The starting design was an antibody Fv against a MalT-like TPR region domain-containing protein from Streptomyces antimycoticus. It was modelled lying across a mostly helical surface. All structures and binding effects described here came from computational prediction, not from measurement.

Target sequence: MRRLTGDYAGASELAEQSLKLFRTLGNRHSEAKALQDLGRVQTELRTFTAATDLLARSRALFAEVGDTQGKRKH

Starting design: VH: QVQLVQSGAEVKKPGSSVKVSCKASGYDIFHHSTHWVRQAPGQGLEWIGYIFLVIGLLEYNQKFKDKATITADESTNTAYMELSSLRSEDTAVYYCARLTMFEAYWGQGTLVTVSS VL: DIQMTQSPSTLSASVGDRVTITCSASSSVYDVHWYQQKPGKAPKLLIYTSSNLQSGVPARFSGSGSGTEFTLTISSLQPDDFATYYCHQDDSYPDTFGQGTKVEVK

Predicted starting complex, target first:
């Protein structure tokens, strides 16, 4: 049972590894999603300042990705 | 309460090896990374590597790849670091730590002294 | 490897002084963490992810920066703040620390 369940802090460390991977690969959309997931996990851990920062970073990166995709030259 | 308790100080001769233990309490080391960091006398902090059992990650600083061996025993909730072929420049305090983007928990450190 | 260079290496200051320590990364990083260390003790996390104050750390500590330049600020130095400070990047393996900044009594 212990091996099959983690705490929220353990889930946070898994999400950190995902974030690092997506940053290394340059996958900005997945990075934004990972930041969002981390923010949600930090909310469950009641670290609301960290959660707010992560969710803000996620929103900014999603906007950047959308901005980049929307900006086209002929 | 999260706590990391390390084995006691060691005095070793050049050419020997030492194995430092790091017993975790308050959490399951299977679900959390354990990092190793050293500090030579009067010097700064150097990252040695880490182990993260749940996803099978084991990473070393290239500088320590042939010096350090990091392992863990889930059944005793204990991480280990073995240093081989000890030399006087390996004299340092060795820390285990749980380091994340949001928090850090450090062991008390283990002084390894290598002298003839 | 990402090199972290702190400035200054040593800083003499008096109680009440505003202290600023900088950390420069050899290439862009997403965040740095700041640690305080006193002699014979393990490092203590003060600031995580560049600007977030760790629980139980006095509000006189703050962090800022992005990219390659980061700062730790102590707004009004207290006797308990004489220590060595390290920045840390965990963005890219191997993790690296700055060489440290010793804040000592003037």
């Amino acid at each position: 049972m212990r091996r099959l369940t983690g705490d929220y802090a353990g889930a946070s460390e898994l999400a950190e590894q995902s974030l690092k991977l997506f940053r290394t690969l340059g996958n900005r959309h997945s990075e934004a999603k990972a930041l969002q997931d981390l923010g949600r996990v930090q909310t469950e851990l009641r670290t609301f300042t960290a959660a707010t920062d992560l969710l803000a970073r996620s929103r900014a990166l999603f906007a950047e990705v959308g901005d980049t995709q929307g900006k086209r030259k002929h | 309460q999260v706590q990391l308790v390390q084995s006691g100080a060691e005095v070793k001769k050049p050419g020997s090896s030492v194995k430092v233990s790091c017993k975790a309490s308050g959490y399951d080391i299977f679900h959390h990374s354990t990092h190793w960091v050293r500090q030579a006398p009067g010097q700064g902090l150097e990252w040695i590597g880490y182990i993260f059992l749940v996803i099978g990650l084991l990473e070393y600083n290239q500088k320590f790849k042939d010096k350090a061996t990091i392992t863990a025993d889930e059944s005793t909730n204990t991480a280990y670091m073995e240093l081989s072929s000890l030399r006087s420049e390996d004299t340092a305090v060795y820390y285990c730590a749980r380091l994340t983007m949001f928090e850090a928990y450090w062991g008390q450190g283990t002084l390894v002294t290598v002298s003839s | 490897d990402i090199q972290m260079t702190q400035s200054p290496s040593t800083l003499s200051a008096s109680v009440g002084d505003r202290v600023t320590i900088t950390c420069s990364a050899s290439s862009s990083v997403y965040d740095v963490h700041w640690y305080q260390q006193k002699p014979g003790k393990a490092p203590k996390l003060l600031i995580y992810t560049s600007s977030n104050l760790q629980s139980g750390v006095p509000a006189r500590f703050s962090g800022s920066g992005s990219g390659t330049e980061f700062t730790l600020t102590i707004s009004s130095l207290q006797p308990d703040d004489f220590a060595t400070y390290y920045c840390h990047q965990d963005d890219s393996y191997p993790d690296t620390f700055g060489q440290g900044t010793k804040v000592e009594v003037k």

Numbering runs sequentially along each chain. Binder residues are marked VH or VL, and unmarked residues belong to the target. The first two VH loops gathered around E13 and Q17, while CDR-H3 reached E16, L19 and a patch formed by L38, Q42, A50 and L54. VL met K20 and R23 on one side and A50, D53 and R57 on the other. This design served as the first lead.

Design 1 combined VH H31→F and VH H32→Y in CDR-H1. The first histidine had grazed R2, R3, G10 and E13, and the second had hydrogen-bonded to D7 and E13 and rested on A9. The pair was predicted to be severely damaging. No reliable pose emerged, possibly because two larger rings fitted poorly beside these acidic groups.

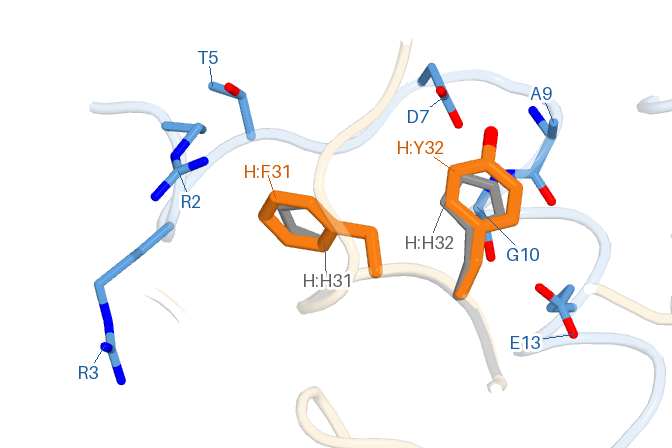
VH H31→F and VH H32→Y overlaid on the earlier pose near D7, A9 and E13, with old side chains gray, new ones orange and target residues blue. Here and below, any dashes link polar atoms that lie close in one sampled model; the text follows the consensus of the predictions, so the two can differ.

Design 2 made the changes VH F102→I in CDR-H3 and VL Y30→N in CDR-L1. The phenylalanine had packed against L38, Q42, A50 and L54, and the tyrosine against R23. By the model, this design was far less likely to bind. It could not be placed with confidence, which left the role of each change unclear.

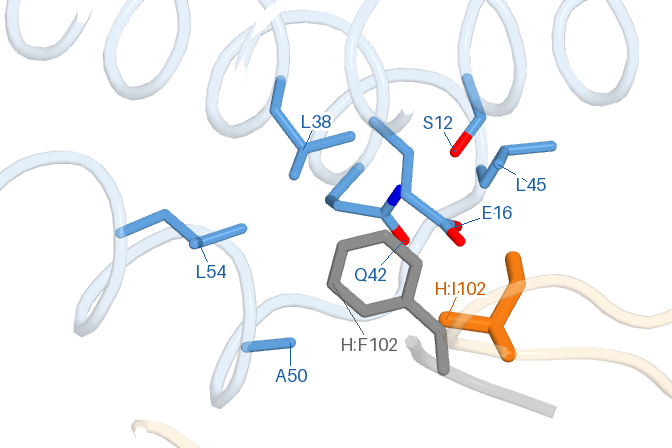
VH F102→I with L38, Q42, A50 and L54.

Design 3 carried VH S33→K, VH F102→V and VL D31→S. The serine had hydrogen-bonded to E13 through backbone and side chain, the phenylalanine had covered the L38 patch, and the aspartate had formed a salt bridge with R57. The set was predicted to be damaging. The lysine kept the backbone bond and reached Q17, the valine packed only on Q42, and the new serine scarcely met R57. Salt bridges gained elsewhere apparently did not compensate.

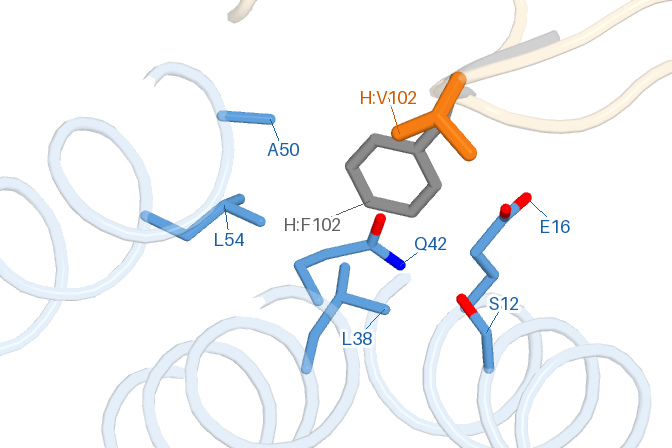
VH F102→V with L38, Q42, A50 and L54.

Design 4 introduced VL T49→L in CDR-L2, where the threonine had only brushed D53 and R57. The model found it more likely to bind, and it became the current lead. The leucine made a backbone hydrogen bond to R57, although VH H32 lost its bond to E13. Because the new bond involved backbone, the side chain may have helped by seating the loop better.

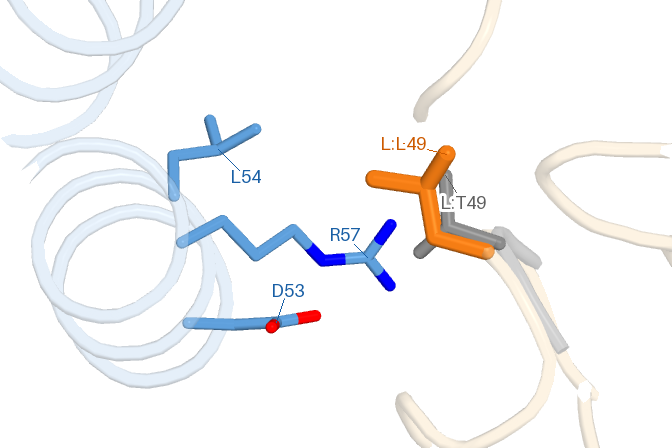
VL T49→L with D53, L54 and R57.

Design 5 paired VH F52→Y in CDR-H2 with VL D95→W in CDR-L3. The phenylalanine had lain against E13, L14 and Q17, whereas the aspartate had no lasting contact. The changes were predicted to be advantageous, and both were carried forward. The tyrosine still packed on E13 and Q17 and added a hydrogen bond to the L14 backbone, while the tryptophan just grazed K20. VH H32 regained its E13 bond and VH Y50 lost one to Q17. The added hydroxyl may have helped, but neither change was tested alone here.

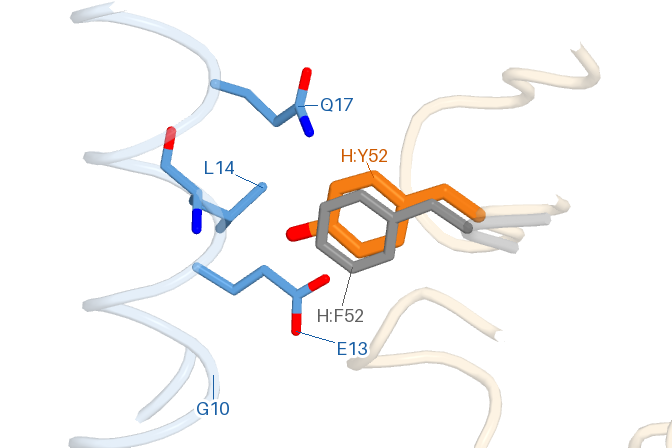
VH F52→Y with E13, L14 and Q17.

Design 6 tested VH T100→H in CDR-H3 with VL N52→A in CDR-L2. The threonine had packed on E13, and the asparagine had hydrogen-bonded to D53. Binding became much less likely than for the current lead, by the model. The histidine bonded to E16, and the alanine made only marginal contact with target T49. Losing the D53 bond or fitting a ring into the threonine's space could have been responsible.

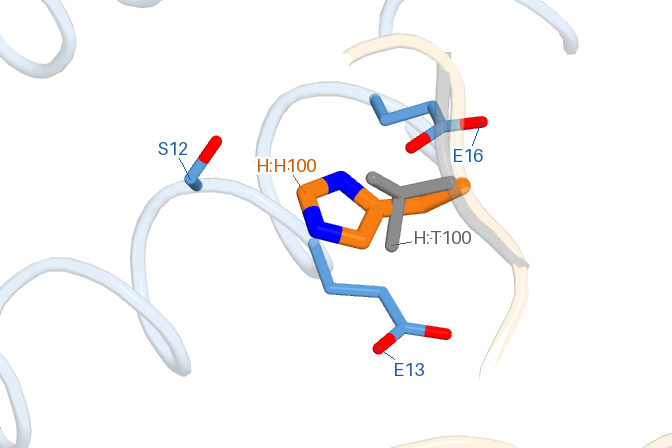
VH T100→H with S12, E13 and E16.

Design 7 brought together VH L57→K, VH F102→I and VL W95→Q. The leucine and tryptophan had lightly touched Q17 and K20, respectively, and the phenylalanine still covered the L38 patch. This combination was more likely to bind, by the model, and took over as the current lead. The lysine had no steady partner, the isoleucine packed only on Q42, and the glutamine stayed at the edge of K20. However, VL Y48 gained a hydrogen bond to the A50 backbone, and VL N52 packed against target T49 and D53. Closer seating of VL may explain the gain, which could not be assigned to any one change.

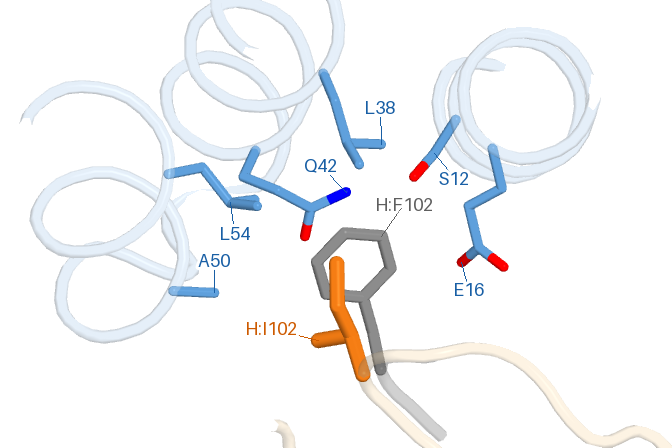
VH F102→I with L38, Q42, A50 and L54.

Design 8 made the single change VL Q95→W, replacing a glutamine that skimmed K20. It was predicted to be tolerated, without advantage, so the lead stood. The tryptophan made equally little contact, and VL Y93 lost a hydrogen bond to K20. The position appeared too peripheral for this swap to matter.

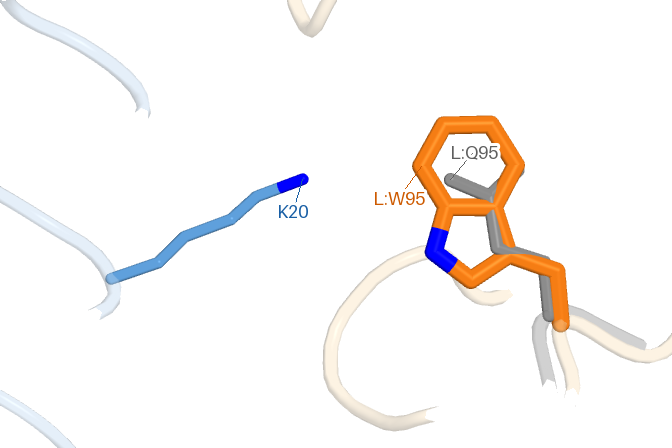
VL Q95→W with K20.

Design 9 applied VL D91→G to a CDR-L3 aspartate in faint contact with R23. The predicted likelihood of binding stayed about the same, and the change was not kept. Glycine had no steady contact, suggesting that the aspartate had contributed little despite the opposite charge nearby.

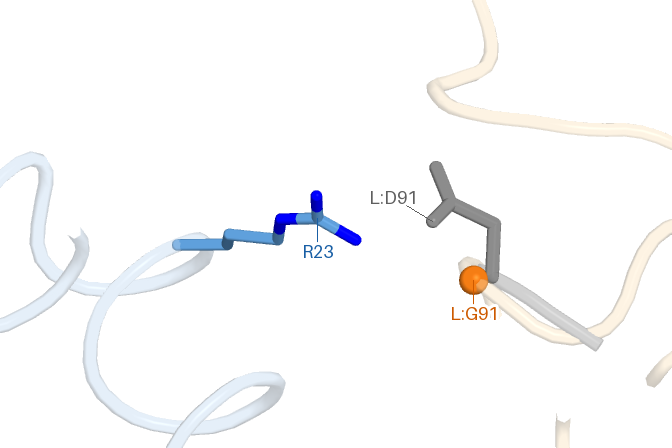
VL D91→G with R23.

Design 10 joined VH H31→N to VL Q95→W. The histidine now rested on L4, and the glutamine lay at the fringe of K20. The model rated the pair as tolerated, leaving the lead in place. The asparagine kept the L4 contact and hydrogen-bonded to D7, while the tryptophan again grazed K20 and VL Y93 lost its bond there. The extra bond at this probably exposed edge brought no evident benefit.

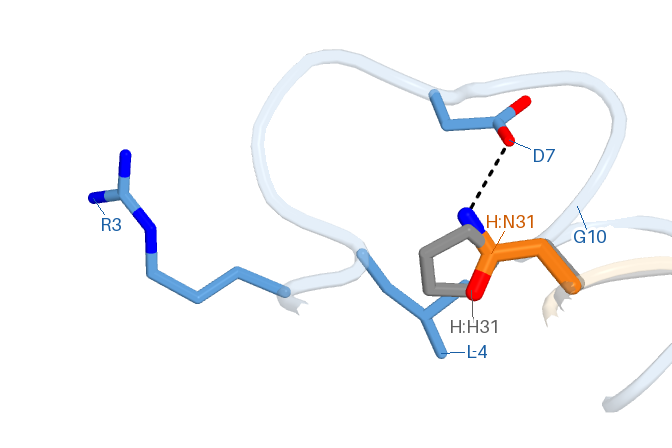
VH H31→N with L4 and D7.

Design 11 comprised VH D28→K, VH Y52→H and VL D31→S. The VH aspartate, paired with R2 at the start, no longer had a steady contact. The tyrosine had engaged E13, L14 and Q17, and the VL aspartate had paired with R57. Predicted damage was severe, and no dependable pose was found. Removing the salt bridge and putting a positive charge near the arginine-bearing N-terminus were plausible, unseparated causes.

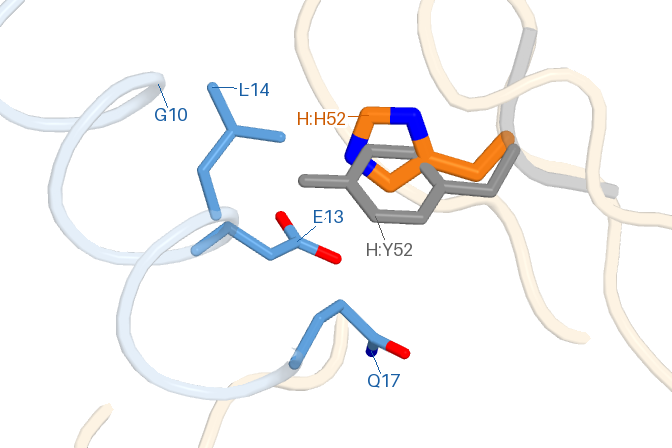
VH Y52→H overlaid on the earlier pose near E13, L14 and Q17.

Design 12 contained VH S33→M, VH T100→H and the framework change VL Y48→F. The serine had bonded to E13, the threonine had packed on it, and the tyrosine had lain on A50 and bonded to its backbone. The result was far less likely to bind, by the model. All three replacements packed on the same partners, but only the backbone bond to E13 survived among their hydrogen bonds. Lost hydroxyls and added bulk around E13 probably outweighed a new salt bridge from VH R98 to that glutamate.

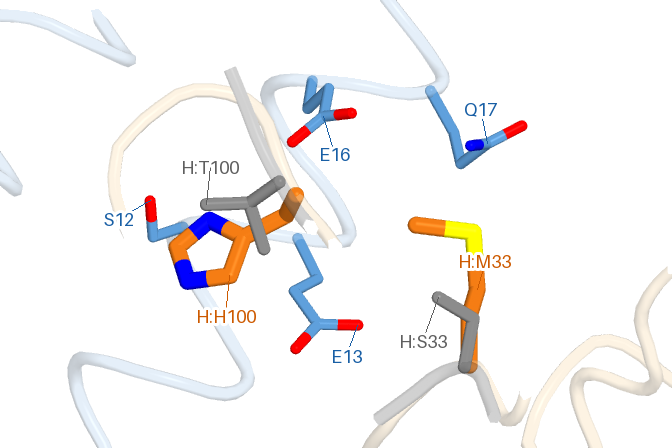
VH S33→M and VH T100→H with E13, E16 and Q17.

Design 13 examined VH Y52→N alone, removing the ring that lay on E13 and Q17 and bonded to the L14 backbone. The change was predicted to be tolerated but did not displace the lead. The asparagine hydrogen-bonded to E13 and VH V54 packed against it, while VH H32, VH S33 and VH T100 each lost an interaction with it. E13 could apparently be satisfied in more than one way.

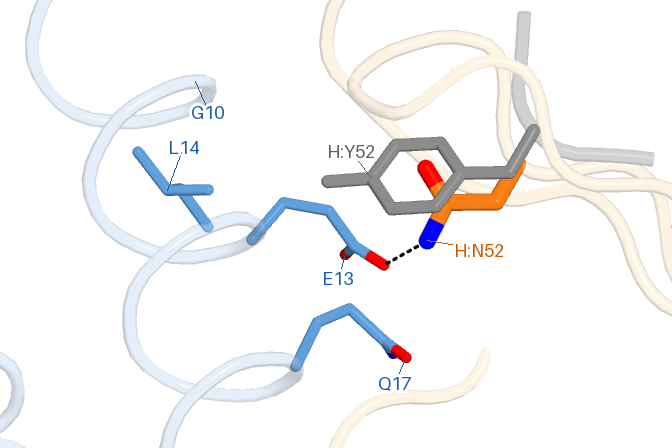
VH Y52→N with E13, L14 and Q17.

Design 14 coupled VH I55→E in CDR-H2 with VL Y48→L. The isoleucine had packed on Q17, and the tyrosine had held A50 by packing and a backbone-directed bond. The model judged it less likely to bind. The glutamate lay against L14, the leucine lost steady contact, and VH K57 bonded to Q17. Releasing A50 and placing a charge against a nonpolar residue may both have been costly.

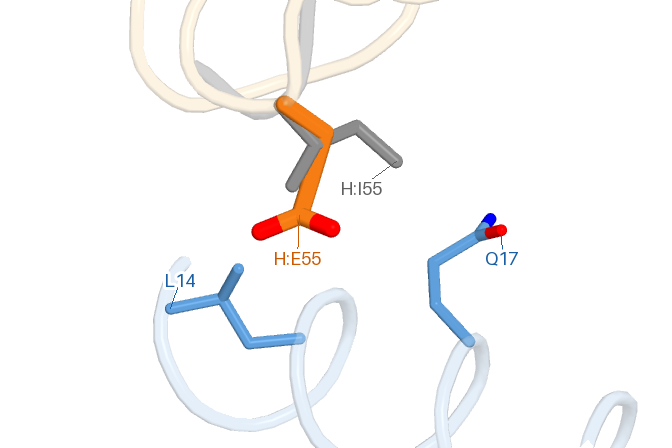
VH I55→E with L14 and Q17.

Design 15 included VH H32→Y, VH S33→G and VL Y30→N. The histidine and serine had both bonded to E13, the histidine also touching A9, and the tyrosine had packed on R23. Together these were predicted to be damaging. The new tyrosine packed on A9 and E13 and bonded to the A9 backbone, glycine kept only the backbone bond, and asparagine stayed on R23. The loss of these side-chain bonds to E13 may have contributed.

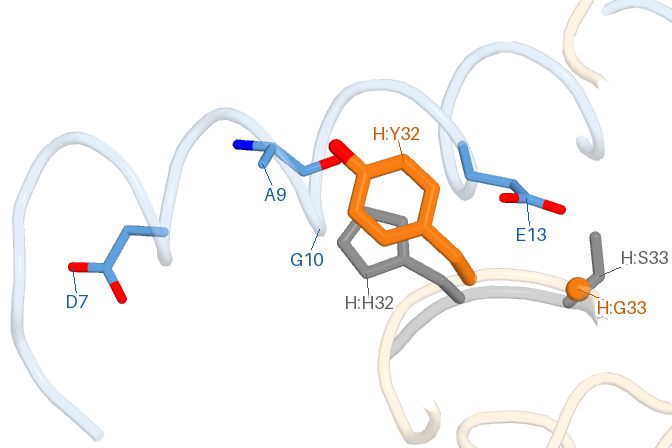
VH H32→Y and VH S33→G with A9 and E13.

Design 16 placed VH R98→P at the base of CDR-H3, where the arginine had only skirted A9. By the model, binding was far less likely. The proline scarcely reached E13 and the pose shifted: VH M101 left E16 and L19 for Q42, and VH I102 moved onto A9 and L45. Proline's constrained backbone probably reshaped the loop, showing how a residue with little direct contact can still matter.

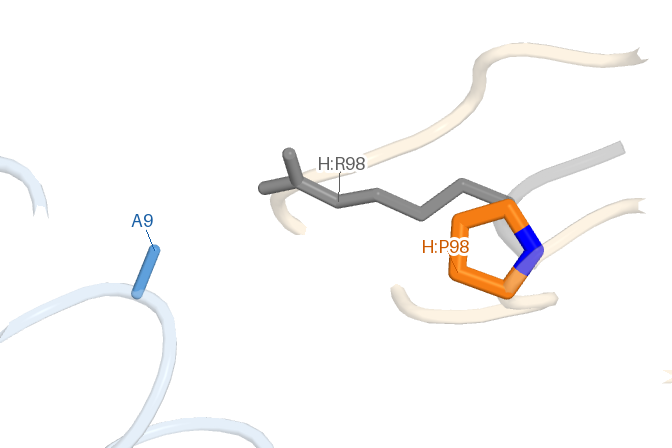
VH R98→P with A9.

Design 17 combined VL Y30→F, VL L49→R and VL N52→D. The tyrosine had packed on R23, the leucine had lain on L54 with a backbone bond to R57, and the asparagine had touched target T49 and bonded to D53. The prediction was strongly damaging. The phenylalanine and arginine kept the earlier contacts, and the arginine added a salt bridge to D53. Yet it also sat close to R57, the aspartate sat close to D53, and VL Y48 lost its A50 bond. Repulsion between like charges was a likely cause.

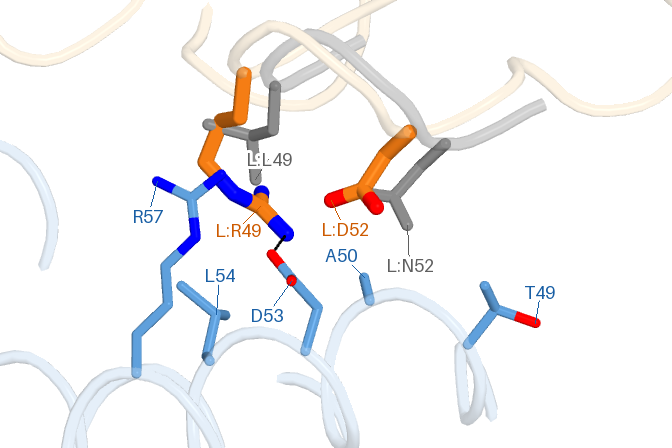
VL L49→R and VL N52→D with D53, L54 and R57.

Design 7 was the best overall, with a confidently predicted interface, and by the model it was far more likely to bind than the starting design. It differed from the start by VH F52→Y, VH L57→K, VH F102→I, VL T49→L and VL D95→Q.

Final design: VH: QVQLVQSGAEVKKPGSSVKVSCKASGYDIFHHSTHWVRQAPGQGLEWIGYIYLVIGKLEYNQKFKDKATITADESTNTAYMELSSLRSEDTAVYYCARLTMIEAYWGQGTLVTVSS VL: DIQMTQSPSTLSASVGDRVTITCSASSSVYDVHWYQQKPGKAPKLLIYLSSNLQSGVPARFSGSGSGTEFTLTISSLQPDDFATYYCHQDDSYPQTFGQGTKVEVK

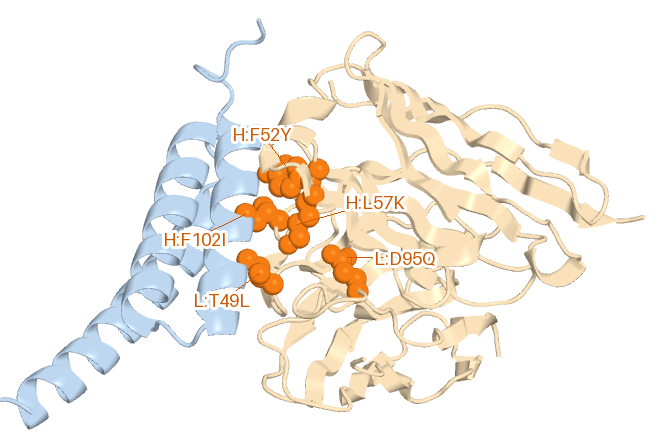
The final complex, with the target pale blue, the binder pale orange and the side chains that differ from the start as orange spheres.

Overall, the predictions favored compact hydrogen-bonding partners around E13, supplied by VH H32 and VH S33 with VH T100 alongside, and either tyrosine or asparagine at VH 52. Nonpolar side chains carried the neighboring contacts: VH I55 on Q17, VH M101 on E16, L19 and K20, and VH I102 on Q42, where an aromatic ring was not required. On the second face, they favored VL Y48 against A50, leucine at VL 49 beside L54, a neutral amide at VL 52 for D53, and VL D31 opposite R57. VL Y30 covered R23, while VH 31, VL 91 and VL 95 accepted the substitutions tried in the best design.

The predictions disfavored proline at VH 98. They also went against designs that put bulkier residues at VH 32, VH 33 or VH 100, removed the hydroxyl of VL Y48 or the charge of VL D31, or set like charges beside D53 and R57, although those changes were only tested in combination.